# Recognition of the FtsZ surface by a two-helix minibinder

The target is the cell division protein FtsZ from Eubacteriales, or possibly one domain of it.

Target sequence: MGDIWAGQRNRPLRLLAVQLEKTRDNGTRNREFMGEELAGADILYLNSSAESYREVSELADWARQRGILVLWNPGRLKNARMLPTRGCVILQSELSAEDELEALRELFCTPSLTTTLDRETLVQTLQEASRARLAMVQASGSGKNRNLARSLACQGWQMPREGALVVSIGSSADCRLEEVVELWHGTVKRTGELDVLWGTAFNLEQSDTLRLVLMAVTPGMPNG

Starting minibinder: MSEPERRLRRFYRRAARFFEEYEELARRFREEGDDDLLRFVNEFFKNFVEAMREELAEKLAEL

Modelled complex:
């Protein structure tokens, strides 16, 4: 499948997702994905389902040399403390890989978010970051804001005390504006010590539905 | 009235309600000097208008 965004003038960021699998020869397969498709990406999302530290380090170094932002969810390597290279953000979430990718697509790729979410600043913030925590929750119908808060709590979400917070509010076209304002106010206003980037979009087809995507960004130590 | 026409009428009612909500909130936030909430509701309104335009085109095509 080709790049579906080719030919559009105001394209969202190009996010490429690579699932690193444990096979008999993982290293060889990972290198086969470094072709033209990878070279065109703005962001490389790596989700490791196996121990692939060497492959991740090689791919991250390659990407960094080309200015590609790397987001790496180490999966079962949750205790990995070292970044493979500079410019590789350790991504943490309680989401499935599929939902994690969907949340990242909302933050980086959804066209309507470009009117309120400053993606250049977002990328710059992540390039100086060591870690990012990601959450995505969705609720429909009566009591959706309360159900969103409950779902965040079930994911163990804790609002950061420092660093940056990225907020995306997705909405169906028939949501009441008061509900969106309430969600924004409860999320953004209470983060007075944080740098906050936020955006909204009418990107949900399911009726009377709100989605909240949150990314808490931890600044890194300057090493160079 | 056909089902597509009924869906279109519901669309217009929903849009009219949203515009009334926006004008009331924007006026209140402007009068209270709540610049953050005013900026938020204005940005959300812009996104709504774009989504509404796309939905209207779809509803009209169903006729």

Every structure here, and every effect on binding, is computed by a structure prediction model from how it judges the interface; nothing has been measured.

## Helix 1 beside Leu177

The first design carries p.Glu21Tyr, in helix 1 of the binder. In the starting design, Glu21 forms a salt bridge with the target's Arg176, hydrogen-bonds through its side chain to the backbone of the target's Leu177, and rests against the Leu177 side chain. With tyrosine, the design is much less likely to bind, by the model, and the starting design remains the best so far. The new complex is not predicted securely enough for the contacts of Tyr21 to be read. A likely reason is the loss of the carboxylate, since tyrosine has no negative charge to offer Arg176.

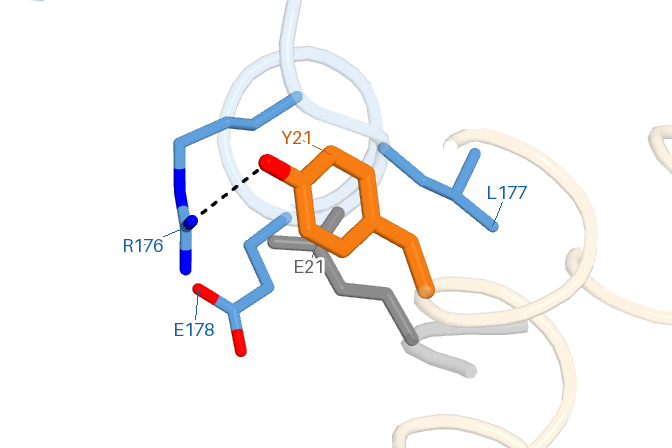
Close-up of p.Glu21Tyr near the target's Arg176, Leu177 and Glu178, with the old side chain in gray, the new one in orange and the target in blue. Only one of the repeated predictions is pictured each time, with dashes for its possible hydrogen bonds; the text goes by what most predictions agree on, which may be fewer bonds.

## Helix 2 from Thr116 to Phe202

The second design combines two mutations, p.Asp34Asn and p.Glu43Met. Asp34 lies in the loop between the binder's helices and has no steady contact with the target; Glu43, in helix 2, sits against the target's Thr116. Together, the mutations are predicted to improve binding clearly, and both are kept in the new best design so far. Asn34 still makes no steady contact, while Met43 reaches the target's Trp5, Thr116 and Trp198, and the binder's Asn47 now also meets Thr116. Methionine's longer, uncharged side chain probably suits the two tryptophans better than glutamate does, but the pair was tested only together, so the gain cannot be assigned to either mutation.

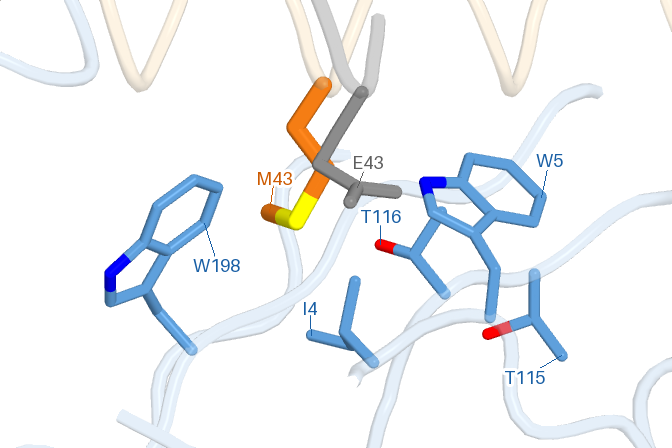
Close-up of p.Glu43Met with the target's Ile4, Trp5, Thr115, Thr116 and Trp198.

Next comes p.Phe44Leu, one residue along helix 2. Phe44 fills a space bordered by the target's Leu177, Val180, Thr200 and Phe202. Predicted affinity is lower with leucine, and the mutation is dropped. Leu44 makes only slight contact with Leu177, Val181 and Thr200, and the binder shifts in its predicted pose. Around it, Phe40 loses Val180, Asn47 loses Thr116 and Ala51 loses Phe202. Leucine is greasy too, so the likely shortfall is in size and in the flat aromatic ring.

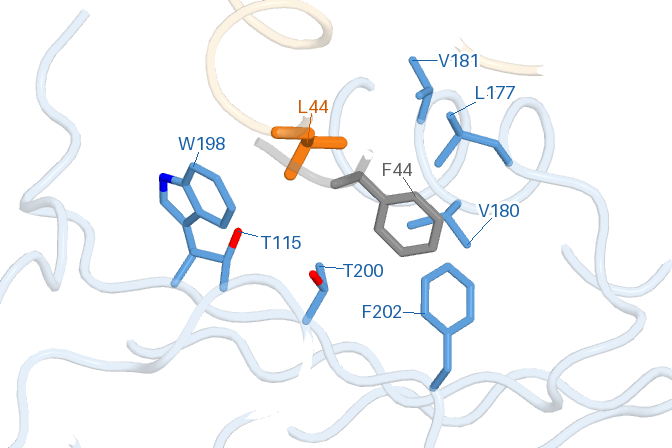
Close-up of p.Phe44Leu among the target's Thr115, Leu177, Val180, Val181, Trp198, Thr200 and Phe202.

The following design has p.Phe48Lys, one turn further along helix 2, where Phe48 lies against the target's Phe202. Computed binding goes up, and Lys48 joins the best design so far. The lysine still touches Phe202. Its long hydrocarbon chain can plausibly cover the target's ring while its charged end stays in water, which a phenylalanine at the same place cannot do.

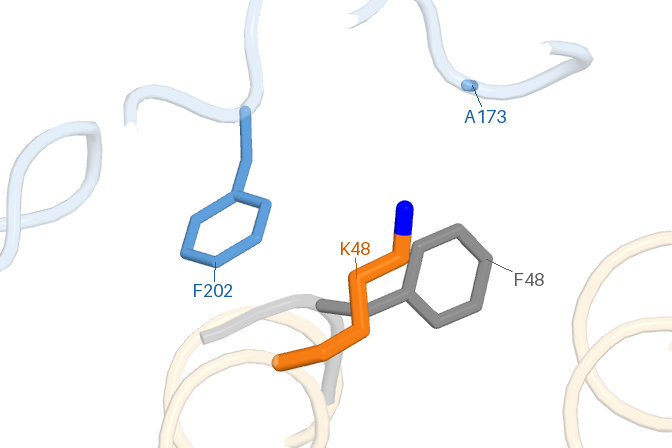
Close-up of p.Phe48Lys by the target's Ala173 and Phe202.

At the neighboring position, the design carries p.Asn47Asp. Asn47 rests on the target's Thr116 and Phe202. With aspartate, the design is more likely to bind, by the model, and it becomes the best design so far. Asp47 keeps Phe202 but gives up Thr116, so its own contacts do not account for the gain. Elsewhere, the binder's Arg14 now meets the target's Asp174, a pairing of opposite charges that may help, although the link to position 47 is unclear.

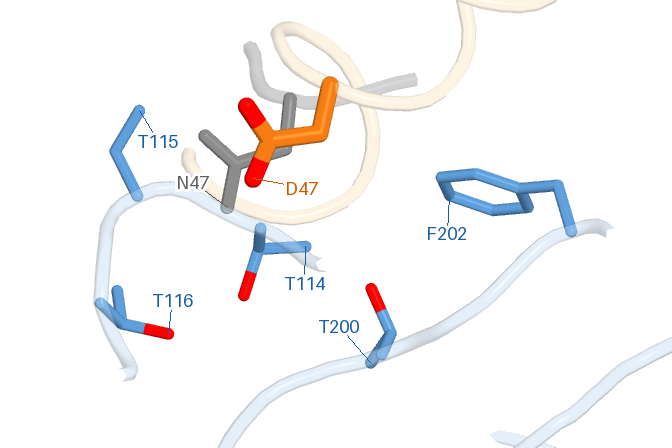
Close-up of p.Asn47Asp with the target's Thr114, Thr115, Thr116, Thr200 and Phe202.

## Trp198 and the acidic Glu178

The next design pairs p.Met43Arg with p.Glu50Ala, both in helix 2. Met43 covers the target's Thr116 and Trp198; Glu50 has no steady contact. Predicted affinity is essentially unchanged, so the best design so far stands without these mutations. Arg43 stays against Trp198 and its side chain hydrogen-bonds to that residue's backbone, while Ala50 touches nothing steadily. Nearby, Leu37 trades the target's Trp184 for Val181, Phe40 reaches Ile169, and Lys48 hydrogen-bonds to the backbone of Ala173. Arginine is also long, so it may replace methionine's packing with a mixture of packing and polar contact.

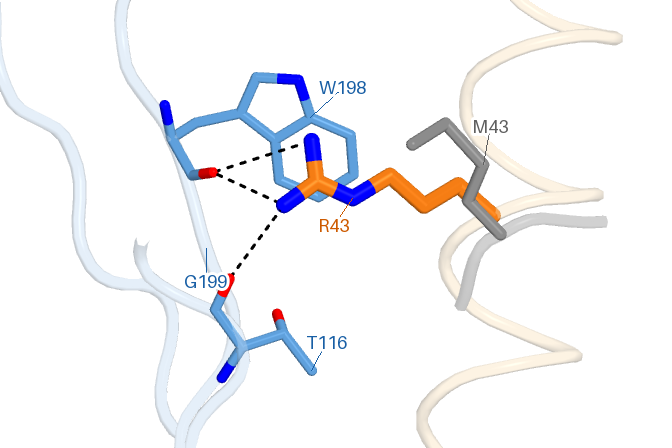
Close-up of p.Met43Arg near the target's Thr116, Trp198 and Gly199.

In helix 1, the design with p.Arg28Leu changes a residue that forms a salt bridge with the target's Glu178. The mutation is predicted to impair binding severely and is not kept. Leu28 finds no steady partner on the target, and a new hydrogen bond from Lys48 to the backbone of Ala173 does not make up for it. The simplest reading is that Glu178 is left without its positive partner, which an uncharged leucine cannot replace.

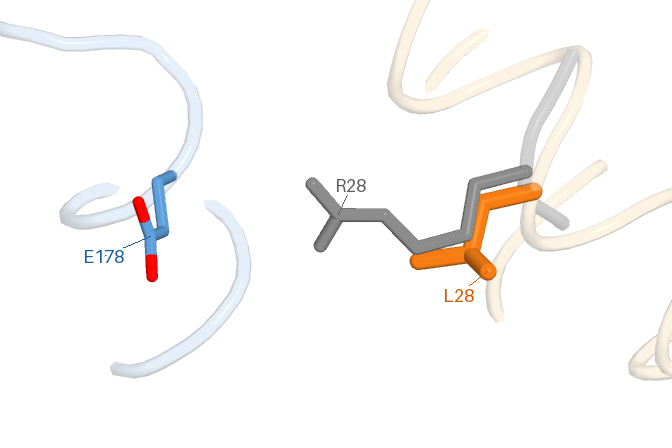
Close-up of p.Arg28Leu facing the target's Glu178.

Another design carries p.Met43Arg alone, again replacing the methionine that covers Thr116 and Trp198. By the model, it is about as likely to bind as the best design so far, which keeps its methionine. Arg43 lies against Trp198 and hydrogen-bonds to the backbones of Thr116 and Trp198. The same rearrangements appear as in the paired design: Leu37 moves from Trp184 to Val181, Phe40 touches Ile169 and Lys48 reaches the backbone of Ala173. The added polar contacts may simply balance the methionine packing that is lost.

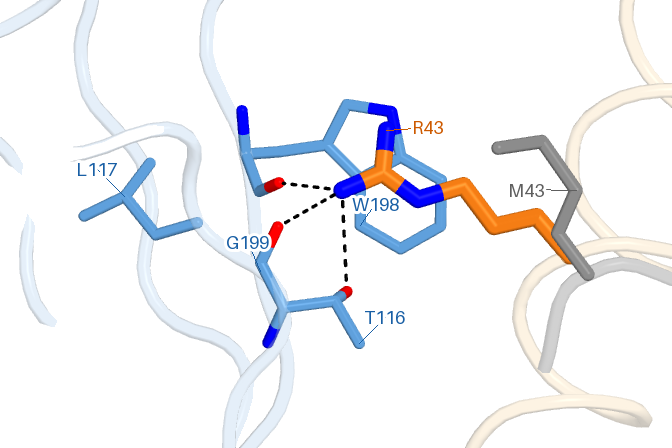
Close-up of p.Met43Arg with the target's Thr116, Leu117, Trp198 and Gly199.

## Leu177, Trp184 and the outer side of helix 2

The next design joins p.Phe18Tyr in helix 1 to p.Leu37Pro near the start of helix 2. Phe18 sits on the target's Leu177, and Leu37 on Trp184 and His185. Together, the mutations make the design far less likely to bind, by the model, and neither is adopted. No reliable arrangement emerges from which to read new contacts. Proline may disturb the start of the helix and tyrosine adds a polar group beside a leucine, but this design alone cannot say which matters more.

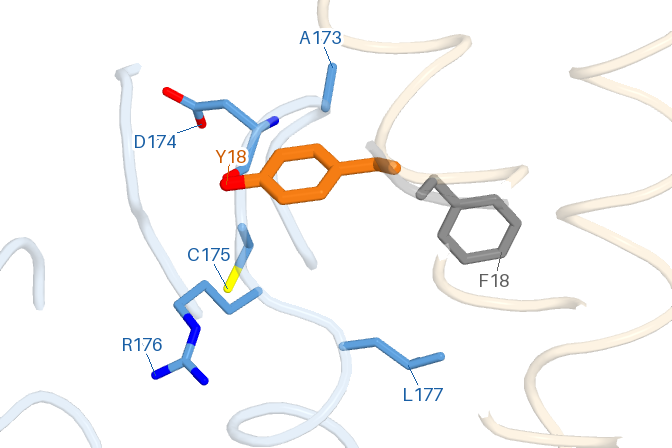
Close-up of p.Phe18Tyr, laid onto the earlier design's pose, near the target's Ala173, Asp174, Cys175, Arg176 and Leu177.

The design with p.Glu50Ala alone alters a helix 2 residue that makes no steady contact with the target. Computed binding stays level, and Glu50 is retained. Ala50 comes to rest on the target's Leu113, a small greasy contact that is probably too slight to matter.

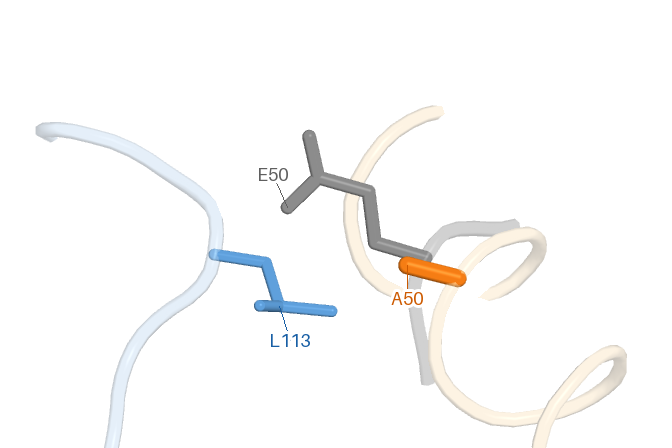
Close-up of p.Glu50Ala near the target's Leu113.

Two mutations come together in the next design, p.Arg14Asp in helix 1 and p.Leu37Ile in helix 2. Arg14 lies by the target's Ala173 and Asp174, and Leu37 covers Trp184 and His185. Predicted affinity falls steeply, and the best design so far keeps both original residues. The model offers no dependable view of the new contacts. Placing an aspartate near the target's Asp174 would set like charges against each other, a likely handicap, but the share due to isoleucine remains unknown.

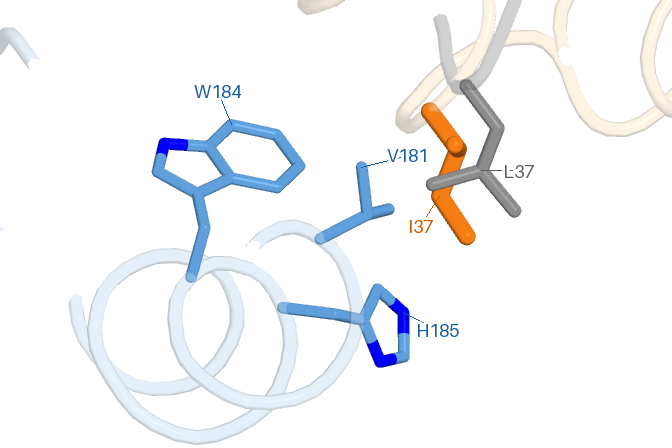
Close-up of p.Leu37Ile by the target's Val181, Trp184 and His185.

## Phe202 and its surroundings

At position 48, the design carries p.Lys48Phe, replacing the lysine that lies along the target's Phe202. The mutation is predicted to impair binding greatly, so lysine stays. Phe48 turns up against Thr114 instead, and the binder's pose shifts. Arg17 gains a hydrogen bond to the backbone of Ala173, Val41 meets Val181 and Met43 meets Trp184, but Arg14 loses Asp174, Phe29 loses Val181 and Leu37 loses Trp184. The bulky, uncharged ring apparently cannot take over the role of the slim, charged lysine.

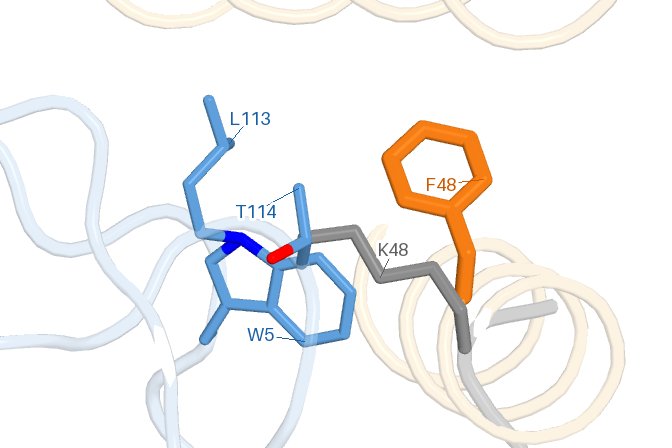
Close-up of p.Lys48Phe near the target's Trp5, Leu113 and Thr114, with the old binder laid onto the new pose.

The following design has p.Glu50Ala and p.Ala51Ser, side by side in helix 2. Glu50 has no steady contact, while Ala51 touches the target's Phe202. The pair leaves predicted binding about where it was, and neither mutation is taken up. Ala50 makes no steady contact; Ser51 stays on Phe202 and adds a hydrogen bond to the target's Asn203. Both alanine and serine are small enough to fit beside the ring, and the extra hydrogen bond brings no visible benefit.

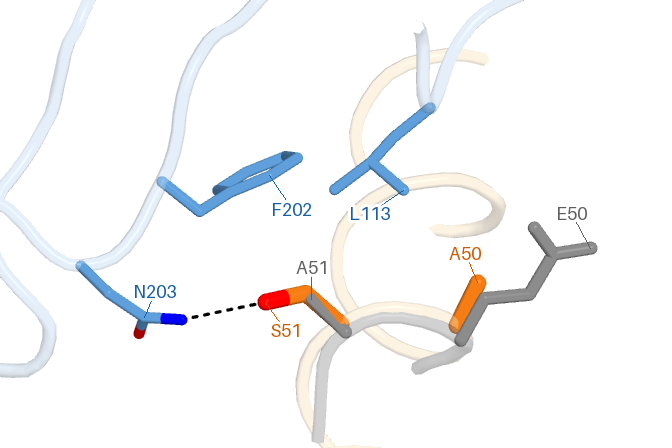
Close-up of p.Ala51Ser and p.Glu50Ala with the target's Leu113, Phe202 and Asn203.

## Leu177 and the Val180–Trp184 face

Here p.Phe18Tyr is the only mutation, at the helix 1 phenylalanine that sits on the target's Leu177. The design is much less likely to bind, by the model, and phenylalanine is kept. Tyr18 still rests on Leu177, while Val41 gains Val181 and Asp47 gains a hydrogen bond to Thr200. The listed contacts therefore do not show the damage; the added hydroxyl, polar and close to a greasy surface, is the likeliest cause. This result also shows that p.Phe18Tyr is harmful in the model without p.Leu37Pro.

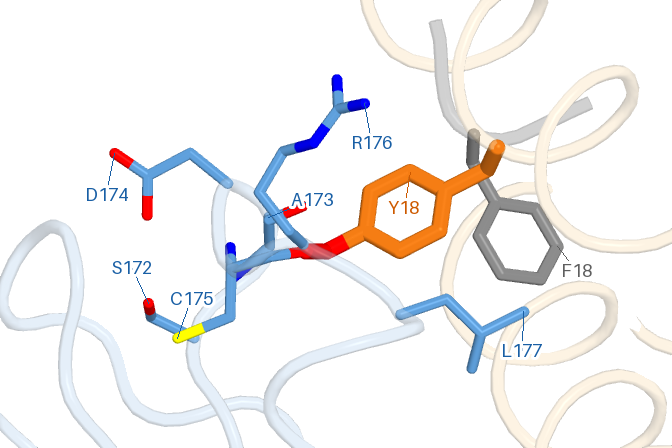
Close-up of p.Phe18Tyr near the target's Ser172, Ala173, Asp174, Cys175, Arg176 and Leu177.

In the middle of helix 2, the next design carries p.Phe40Tyr. Phe40 is in contact with the target's Val180, Val181, Trp184 and Trp198. Computed binding goes down sharply, and the best design so far is unchanged. The position of Tyr40 cannot be trusted, so its contacts remain unknown. All four partners are largely nonpolar, and a hydroxyl group probably pays a price for being buried among them.

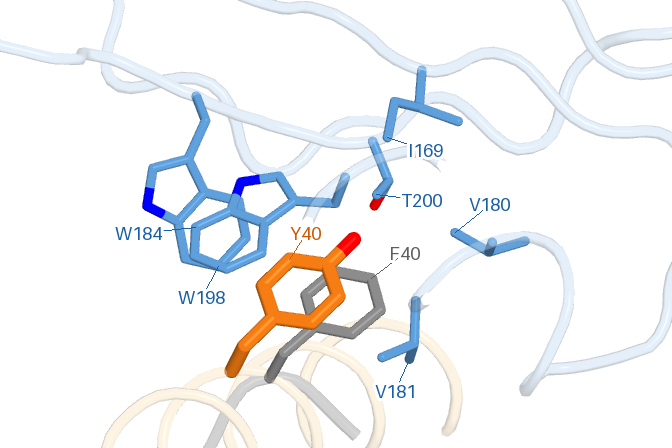
Close-up of p.Phe40Tyr among the target's Ile169, Val180, Val181, Trp184, Trp198 and Thr200.

The next design combines p.Asp36Glu, at the start of helix 2, with p.Glu50Ala. Asp36 only grazes the target's Trp184, and Glu50 has no steady contact. There is no real change in predicted affinity, and both original residues remain. Glu36, longer by one carbon, settles more fully on Trp184, and Ala50 lightly meets Leu113. The acidic charge at position 36 is preserved, and the extra contact seems to add little.

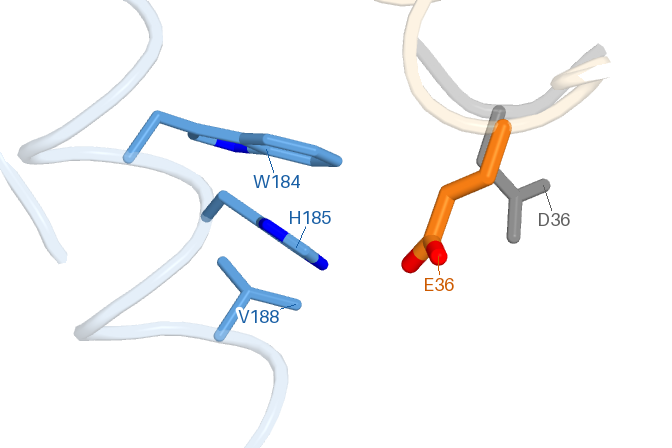
Close-up of p.Asp36Glu by the target's Trp184, His185 and Val188.

## Phe202 and the Leu177 backbone

The design with p.Lys48Ala shortens the side chain that covers the target's Phe202. It is less likely to bind, by the model, and lysine is retained. Ala48 still touches Phe202, but Asp47 no longer does; Asp36 gains a salt bridge with the target's Lys189, which does not rescue the design. Alanine probably offers too little cover for the ring, and it lacks lysine's charge.

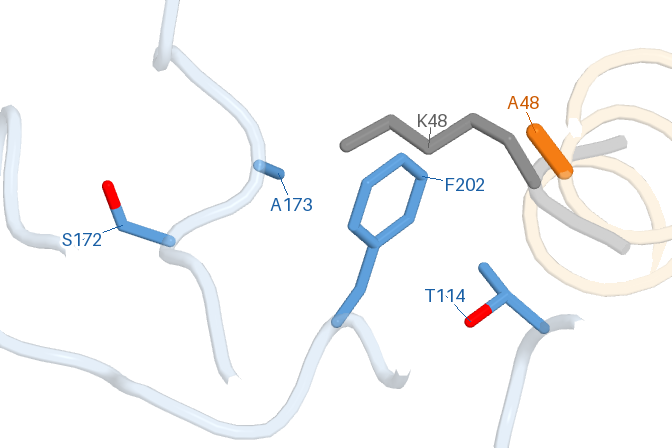
Close-up of p.Lys48Ala with the target's Thr114, Ser172, Ala173 and Phe202.

The next design has p.Glu21Ala in helix 1. In the best design so far, Glu21 hydrogen-bonds through its side chain to the backbone of the target's Leu177 and lies against that residue. Alanine is predicted to impair binding severely, and the glutamate stays. No trustworthy contacts can be assigned to Ala21. Like tyrosine at this position, alanine has no carboxylate, which is probably what the site misses.

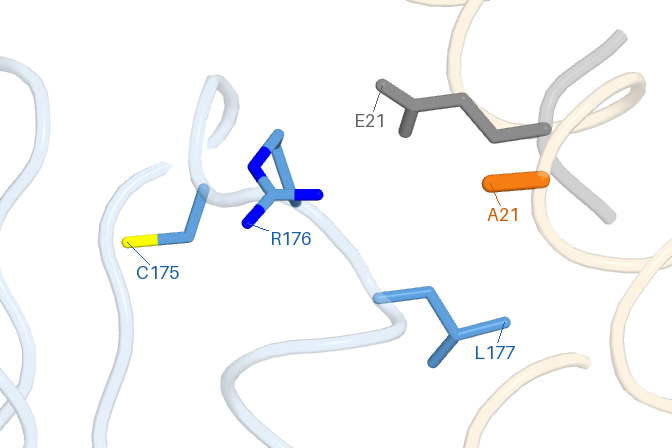
Close-up of p.Glu21Ala near the target's Cys175, Arg176 and Leu177.

## The final complex

The overall best is the design that carries p.Asp34Asn, p.Glu43Met, p.Asn47Asp and p.Phe48Lys. It is predicted to bind far better than the starting design.

Final minibinder: MSEPERRLRRFYRRAARFFEEYEELARRFREEGNDDLLRFVNMFFKDKVEAMREELAEKLAEL

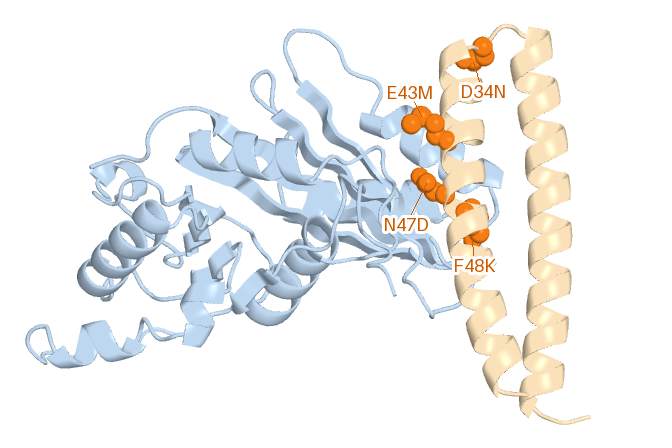
The whole final complex, with the target in pale blue, the binder in pale orange and the side chains that differ from the start as orange spheres.

## What this target wants from a binder

The predictions favor a binder that sets a greasy, aromatic core between two charged contacts. At the center, positions 40 and 44 of the binder call for phenylalanine. Phe40 meets Val180, Val181, Trp184 and Trp198 of the target, where a tyrosine hydroxyl is predicted to be costly; Phe44 meets Leu177, Val180, Thr200 and Phe202, where leucine appears too small. Position 18, on Leu177, likewise favors phenylalanine over tyrosine.

Charge matters at the helix 1 edge. Position 21 needs glutamate for the Leu177 backbone, since both tyrosine and alanine fare far worse. Position 28 needs a positive side chain opposite Glu178. Arginine at position 14 suits Asp174, but the warning against aspartate there is tentative, because it was tested only with a change at Leu37. Leucine at position 37 is also the safer choice, though proline and isoleucine were never tried alone.

Along Phe202, lysine at position 48 is favored over both phenylalanine and alanine. Aspartate at position 47 is favored over asparagine, for reasons the contacts leave open. Position 43, by Thr116 and Trp198, accepts a long side chain, methionine or arginine alike; glutamate looks less suitable, but it was replaced together with Asp34. Position 50 tolerates alanine, and positions 36 and 51 seem to tolerate small changes, so new contacts there promise little. Above all, the predictions advise against placing polar groups in the greasy core or removing the charges that face Leu177's backbone and Glu178.